Student: How does a small protein hold on to a site that combines an open strand edge, aromatic rings and acidic side chains? The backbone needs hydrogen-bond partners, the rings favor cover, and the charges are costly to take out of water.

That is the problem posed by this target, a DUF1353 domain-containing protein: MTIVGSFDNDVGIIYDEALSKAKDKDLWHTDDTFTFFIGEVIDQKYVTVPKGFITDGATVPRLLWGIFPPWGVYGQAAVMHDYLCTTLALTRNGDNPVLRISQDEVDLIFEKAMKVLGTPWWKRKIMYWAVHLYHSL

The starting design is a minibinder of 66 residues: MTLNLRVRLTPDGPYIEEASASGPPSSGAARRFLRVARMVLNGSRRARRRNFRELLRLFREARRAQ

Predicted starting complex, target first:
């Protein structure tokens, strides 16, 4: 049986007014560290998003904003996805703790995280397809 | 004026956990945001989730008015 992932805790995002003014767009930062665990218990991999990670929550193409407004139930997965897109890596226990992954793998992990958060399968597939196409450009 | 907003991202849906301003409201939009935020934050977690979109919209209007 394939293990679906899990989050260790929820997360808050705080509007970052100073940075938002400097960059002239809505920017937020995480209020705490959180971890998403993936894979089987024996060979578990994970990603830890640090406190203070800056995100704009605009992962979704504008054409899909009617279905995926900013900060939906998938919000924590979107934050994790933004972070993974910058690192392209997971962590694992052992001597080689950094596991490099492709953008395709990051997008698949995003879909798994949305499933964990209760996102319906049709929304997950639309979102995966949208971000996958965005990253192919 | 500095607007402060904290959103909690949960599997049951996002909600506004904290909303305030550091200083007097600089616009009618900011005053409206803070008034509605105070009302929503005094309510239940369910009410906070139901009003999340509206409050976020008001926040954006208040920010644009600055």
């Amino acid at each position: 049986m394939t293990i679906v992932g899990s989050f260790d805790n929820d997360v808050g995002i705080i509007y970052d007014e100073a940075l938002s003014k400097a960059k002239d767009k809505d920017l937020w930062h995480t209020d705490d560290t959180f971890t998403f665990f993936i894979g089987e218990v024996i060979d578990q991999k994970y990603v830890t998003v640090p406190k203070g990670f800056i995100t704009d929550g605009a992962t979704v193409p504008r054409l899909l904003w009617g279905i995926f407004p900013p900060w939906g139930v998938y919000g924590q997965a979107a934050v994790m996805h933004d972070y993974l897109c910058t690192t392209l890596a997971l962590t694992r226990n052992g001597d080689n703790p950094v596991l490099r992954i492709s953008q395709d793998e990051v997008d698949l992990i995003f879909e798994k995280a949305m499933k964990v958060l209760g996102t319906p399968w049709w929304k997950r597939k639309i979102m995966y397809w949208a971000v996958h196409l965005y990253h192919s450009l | 004026m500095t607007l402060n907003l904290r959103v909690r991202l949960t599997p049951d849906g996002p909600y506004i956990e904290e909303a305030s301003a550091s200083g007097p409201p600089s616009s009618g939009a900011a005053r409206r945001f803070l008034r509605v935020a105070r009302m929503v934050l005094n309510g239940s977690r369910r009410a906070r989730r139901r009003n999340f979109r509206e409050l976020l919209r008001l926040f954006r209007e208040a920010r644009r008015a600055q």

Tutor: The structures and outcomes here are all computational predictions, not experimental measurements. In the starting model, the binder's first strand pairs with the target's backbone at Val11, Ile13 and Tyr15, while its second helix lies across the target's Tyr15, Trp28 and Trp71.

Student: The first round changes that helix, with methionine in place of Arg53, tyrosine in place of Phe59 and valine in place of Arg63. What happens?

Tutor: The variant scores below the starting design, which remains the baseline, our best so far. Met53 loses arginine's hydrogen bonds to the target's backbone at Pro70 and Trp71. Val63 gives up a hydrogen bond to target Tyr15 and a salt bridge to Asp26, while Tyr59 still meets Tyr15. The lost polar links may matter, but no single substitution can be blamed.

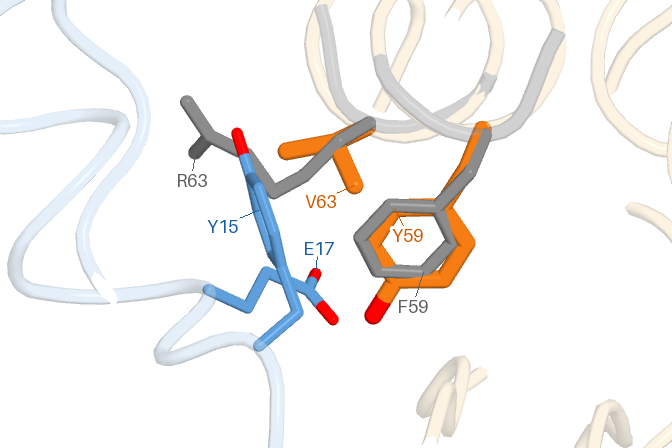
Valine in place of Arg63 and tyrosine in place of Phe59, with old side chains gray, new ones orange, and target Tyr15 and Glu17 blue. Throughout, dashed lines are the polar contacts of just the one model drawn; the description keeps to bonds found in a majority of the models.

Student: What about glutamate in place of Leu9, on the first strand?

Tutor: Predicted affinity decreases sharply. Leucine nestles among the target's Val11, Ile13, Trp71, Gly75 and Gln76. Glutamate keeps the backbone pairing but loses Ile13, and probably pays heavily for bringing a charge into largely nonpolar surroundings.

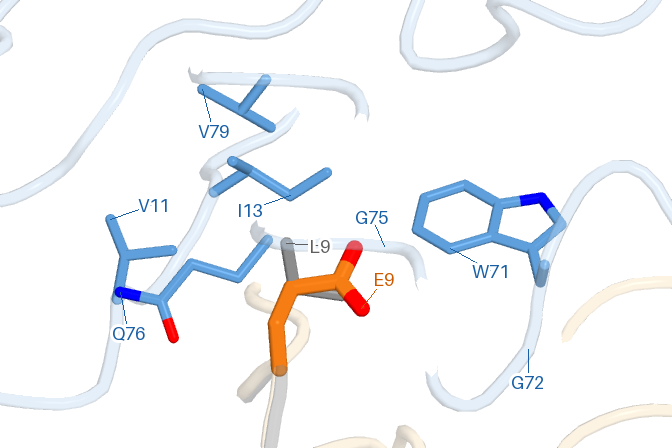
Glutamate in place of Leu9, among target Val11, Ile13, Trp71, Gly75 and Gln76.

Student: And aspartate in place of Thr2, where that strand begins?

Tutor: It is predicted to be tolerated, with no real change, so threonine stays. Both touch the target's Glu17. Aspartate brings like charges together, but water may screen them so near the chain's end.

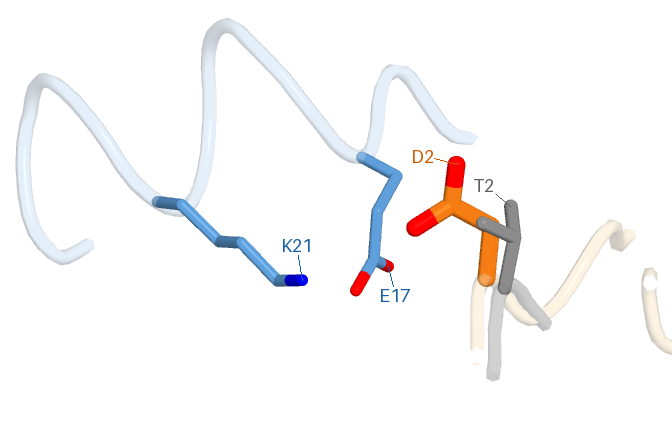
Aspartate in place of Thr2, near target Glu17 and Lys21.

Student: How does tyrosine in place of Arg60 fare, on the second helix?

Tutor: It outperforms the baseline in silico and is carried forward. A salt bridge to the target's Asp26 gives way to simple contact with that residue, and hydrogen bonds to target Glu17 and Pro70 disappear elsewhere. These contacts don't readily explain the gain.

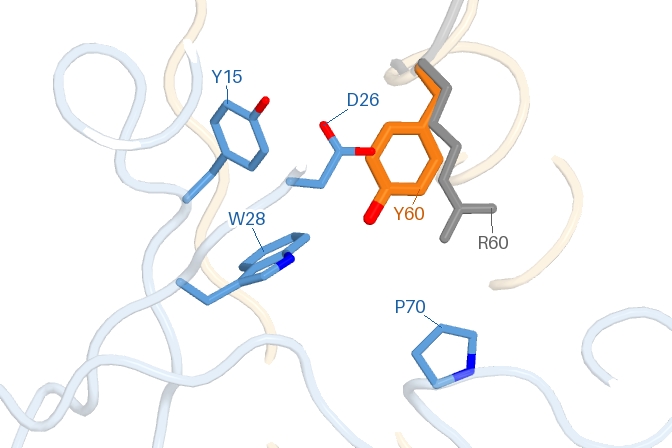
Tyrosine in place of Arg60, with target Tyr15, Asp26, Trp28 and Pro70.

Student: Suppose that design takes serine in place of Leu3, phenylalanine in place of Val7 and tryptophan in place of Phe59.

Tutor: Together they are predicted to be damaging, and none is kept. On the strand, Ser3 only grazes target Glu17, as leucine does, and Phe7 reaches target Trp71. On the helix, Trp59 adds contact with target Trp28. Two enlarged side chains might compete for room, or losing leucine might unsettle the binder's fold; this round cannot separate the causes.

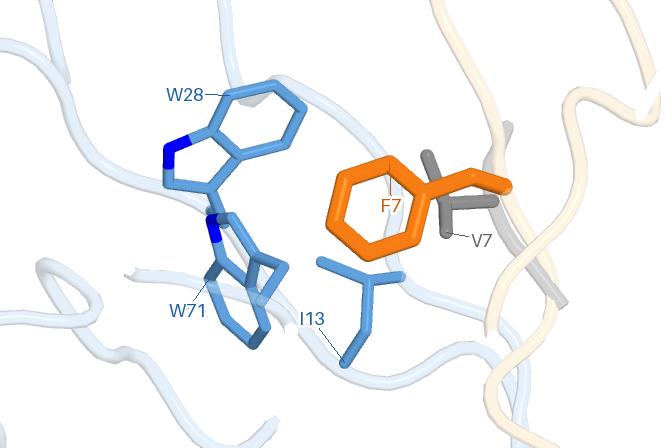
Phenylalanine in place of Val7, beside target Ile13, Trp28 and Trp71.

Student: What does glutamate in place of Thr2 do?

Tutor: It scores about level with the baseline and is not adopted. Like aspartate, it rests against the target's Glu17 with no evident penalty for the matching charge.

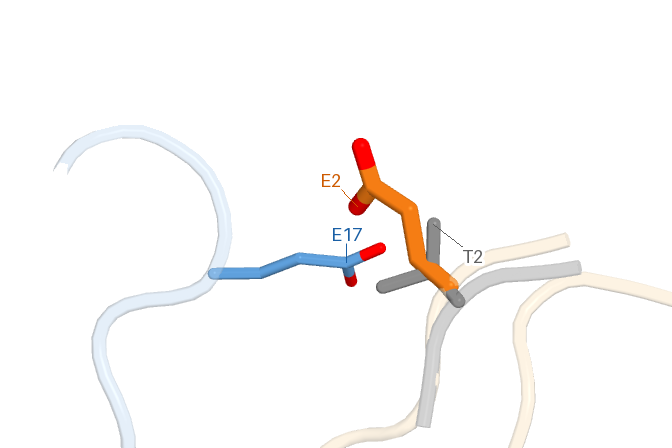
Glutamate in place of Thr2, next to target Glu17.

Student: The next round combines isoleucine in place of Val7, asparagine in place of Pro11 and histidine in place of Arg53.

Tutor: Predicted affinity increases, and all three enter the baseline. Ile7 keeps valine's contacts with target Ile13 and Trp28 and extends to Trp71. Asn11, in a loop, has less contact with target Leu117 than proline has. His53 leans against target Pro69, replacing the hydrogen bond that Arg53 makes to the target's Gly66 backbone in the preceding baseline. Better filling at position 7 is a plausible contributor, though it isn't isolated here.

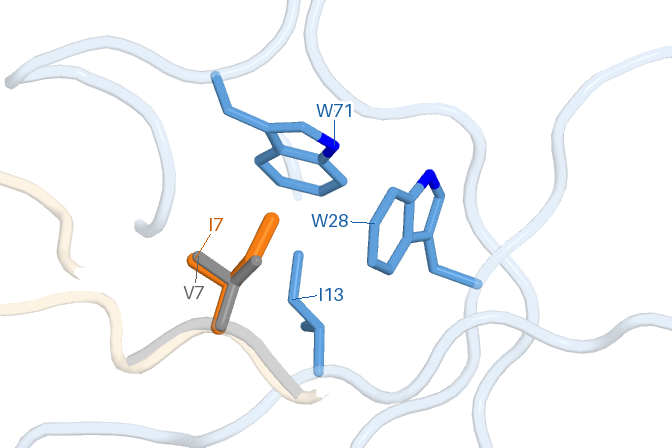
Isoleucine in place of Val7, with target Ile13, Trp28 and Trp71.

Student: What follows from leucine in place of Arg63, near the helix's end?

Tutor: Predicted affinity is essentially unchanged, and arginine stays. Leucine gives up a hydrogen bond to target Tyr15 and a salt bridge to target Glu17, but still touches Tyr15 and removes a positive charge near target Lys21. Those effects may offset each other, or the polar links may be worth little.

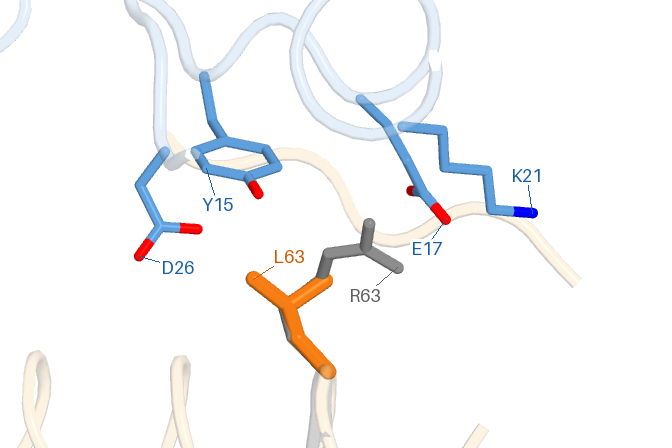
Leucine in place of Arg63, near target Tyr15, Glu17, Lys21 and Asp26.

Student: And isoleucine in place of Leu5, in the paired strand?

Tutor: The model treats it as tolerated, with no advantage, so Leu5 remains. Backbone pairing with target Tyr15 and contact with Trp28 both persist, and isoleucine adds side-chain contact with Tyr15. Either hydrophobic shape seems adequate.

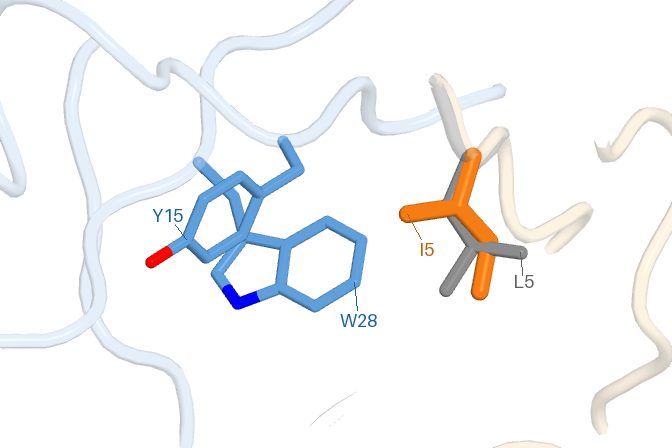
Isoleucine in place of Leu5, beside target Tyr15 and Trp28.

Student: How about tryptophan in place of Phe52, on the second helix?

Tutor: That design is less likely to bind, by the model. Phenylalanine meets the target's Trp71; tryptophan also spreads onto Pro69 and Gly72, while the binder's His53 loses its own contact with Pro69. The larger ring may be displacing a neighbor.

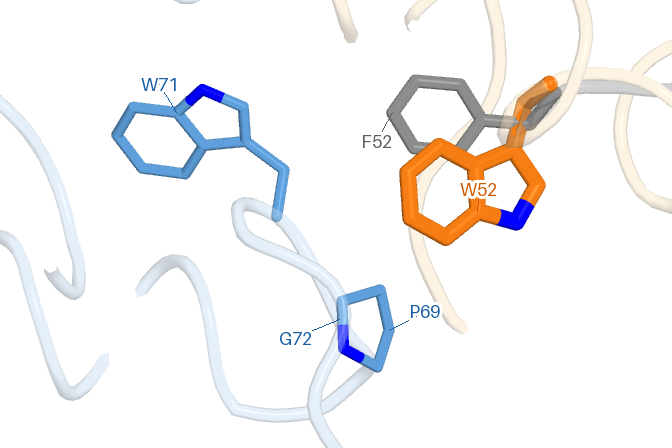
Tryptophan in place of Phe52, with target Pro69, Trp71 and Gly72.

Student: Back on the strand, what comes of glutamine in place of Arg8?

Tutor: It underperforms in silico. Arginine forms salt bridges with the target's Asp10 and Asp31, whereas neutral glutamine only brushes Asp10, Val11 and Gly12. This acidic patch appears to reward a long, positively charged side chain.

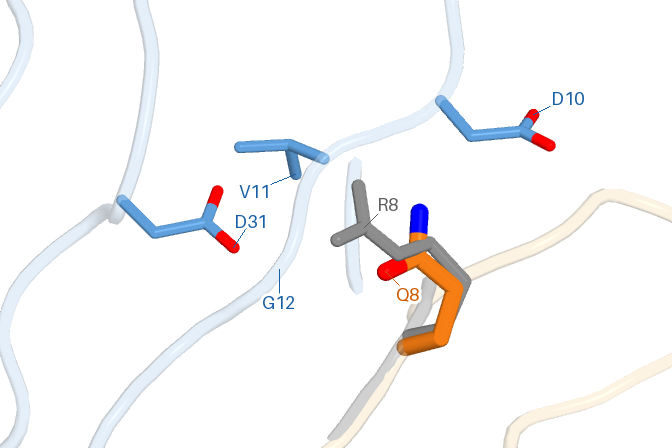
Glutamine in place of Arg8, near target Asp10, Val11, Gly12 and Asp31.

Student: And glutamate in place of Leu56, on the helix?

Tutor: The substitution is predicted to be damaging. Leucine lies against the target's Trp28 and Trp71. Glutamate instead touches Pro70 and hydrogen-bonds to the Trp71 backbone, which probably cannot repay the lost nonpolar contact and the cost of stripping water from a charge.

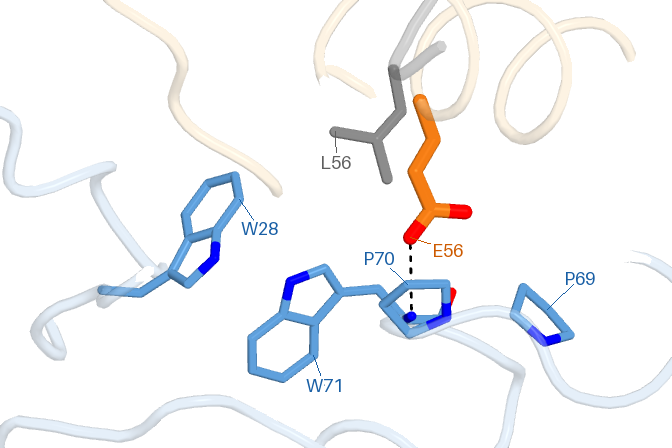
Glutamate in place of Leu56, among target Trp28, Pro69, Pro70 and Trp71.

Student: What happens with phenylalanine in place of Ile7, on its own?

Tutor: It scores above the baseline and is kept. The ring meets the same target residues, Ile13, Trp28 and Trp71, and may fill the space between them better. Elsewhere, binder Tyr60 gains a hydrogen bond to Trp28 and contact with target Pro70, and binder Arg64 reaches target Arg62. The earlier setback involving Phe7 therefore probably reflects its companion substitutions or the different baseline.

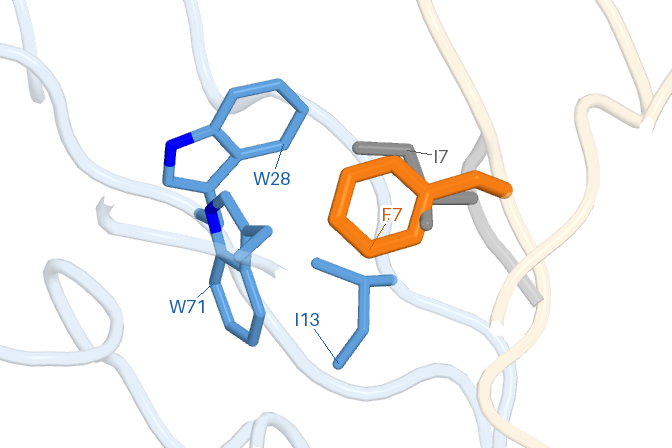
Phenylalanine in place of Ile7, beside target Ile13, Trp28 and Trp71.

Student: Then how does leucine in place of Phe7 compare?

Tutor: Predicted affinity decreases, so Phe7 stays. Leucine preserves the backbone pairing and the same neighbors. With isoleucine also behind phenylalanine, the inference is that a broad, flat ring suits the target's tryptophans better than a branched chain.

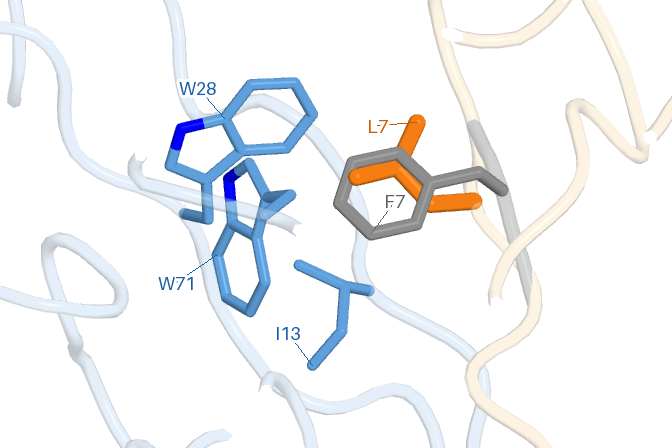
Leucine in place of Phe7, with target Ile13, Trp28 and Trp71.

Student: What about methionine in place of Phe59, on the helix?

Tutor: It scores far below the baseline. Methionine still touches the target's Tyr15 and Trp28, but along the helix Leu56, Tyr60 and Arg64 lose contact with target Trp71, Pro70 and Arg62, respectively. The rigid ring may seat the helix in a way a flexible chain cannot.

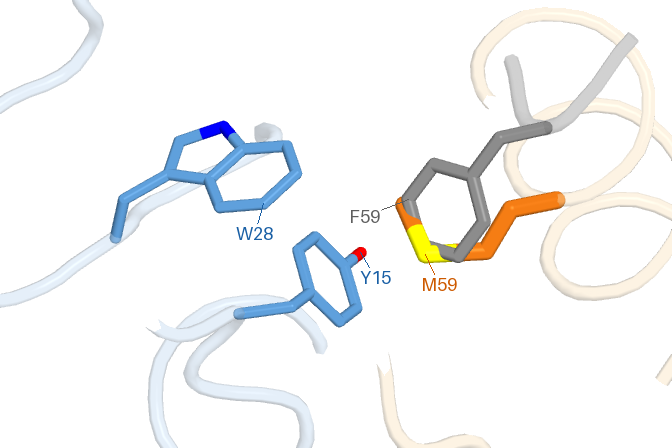
Methionine in place of Phe59, against target Tyr15 and Trp28.

Student: And histidine in place of Thr2?

Tutor: By the model, it is about as likely to bind, and threonine is retained. Histidine adds a hydrogen bond to target Glu17, but that bond may merely replace one with water. As with the acidic replacements, this position seems permissive.

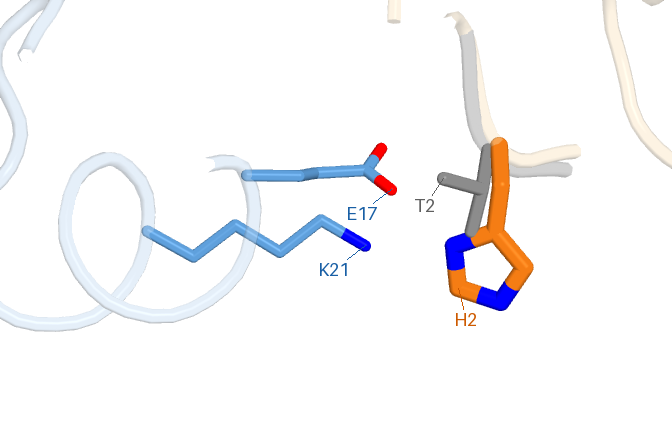
Histidine in place of Thr2, near target Glu17 and Lys21.

Student: How does leucine in place of Phe59 fare?

Tutor: It is predicted to be severely damaging. Leucine also reaches target Tyr15 and Trp28, yet binder Tyr60 again loses target Pro70, and binder Arg63 shifts from resting on Tyr15 toward target Ser20 and Asp24. Hydrophobic character alone seems insufficient at position 59.

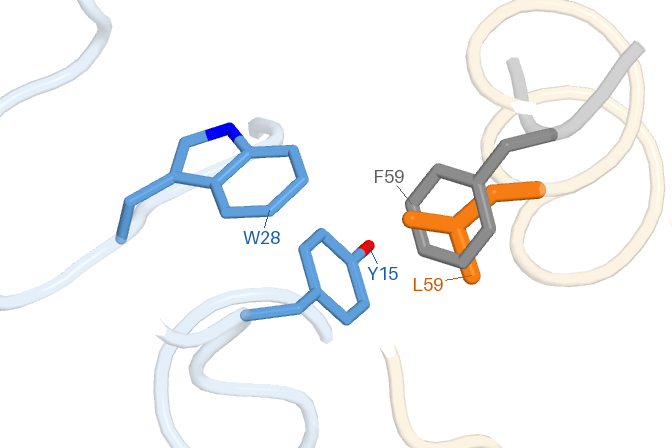
Leucine in place of Phe59, beside target Tyr15 and Trp28.

Student: What if leucine in place of Phe59 comes with phenylalanine in place of Pro14 and glutamate in place of Arg63?

Tutor: The combination underperforms in silico by a wide margin. Phe14, on the second strand, touches target Gly72 just as proline does. Glu63 loses the hydrogen bond to target Tyr15 and faces target Glu17 with a like charge instead of a salt bridge. Leu59 alone produces a large predicted loss, so it could account for this one, leaving the others' effects uncertain.

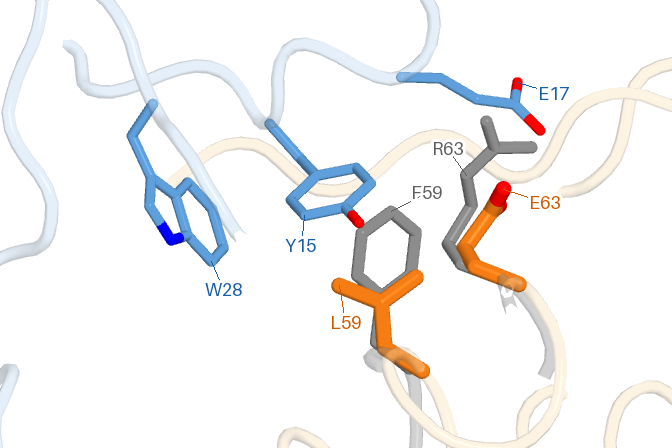
Glutamate in place of Arg63 and leucine in place of Phe59, with target Tyr15, Glu17 and Trp28.

Student: Which design comes out best overall?

Tutor: The one carrying Phe7, Asn11, His53 and Tyr60, which scores far above the starting design and has a confidently predicted interface.

Its sequence is: MTLNLRFRLTNDGPYIEEASASGPPSSGAARRFLRVARMVLNGSRRARRRNFHELLRLFYEARRAQ

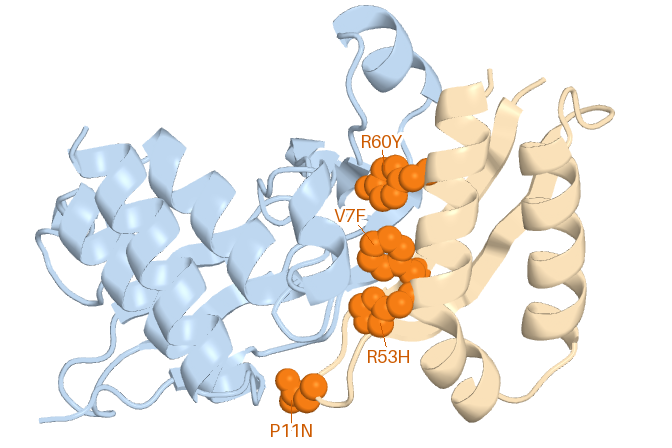
The whole final complex, with the target pale blue, the binder pale orange and side chains that differ from the start as orange spheres.

Student: So what does this target want from a binder?

Tutor: The predictions favor a strand that pairs with the target's backbone through binder positions 5, 7 and 9. Position 5 accepts leucine or isoleucine, position 7 does best with phenylalanine against the target's Ile13, Trp28 and Trp71, and position 9 suits a nonpolar leucine. Between the last two, Arg8 supplies a positive charge for the target's Asp10 and Asp31.

On the binder's helix, the predictions favor Phe52, Leu56 and especially Phe59 lying against the target's aromatic rings, with Tyr60 alongside. Binder position 2 is permissive, position 63 tolerates leucine, and the separate worth of Asn11 and His53 is unknown.

The models argue against glutamate at binder positions 9 and 56, removing the charge at 8, enlarging the ring at 52, and trading the rings at 7 or 59 for aliphatic chains. At this site, the shape of a side chain appears to matter more to predicted affinity than how many neighbors it touches.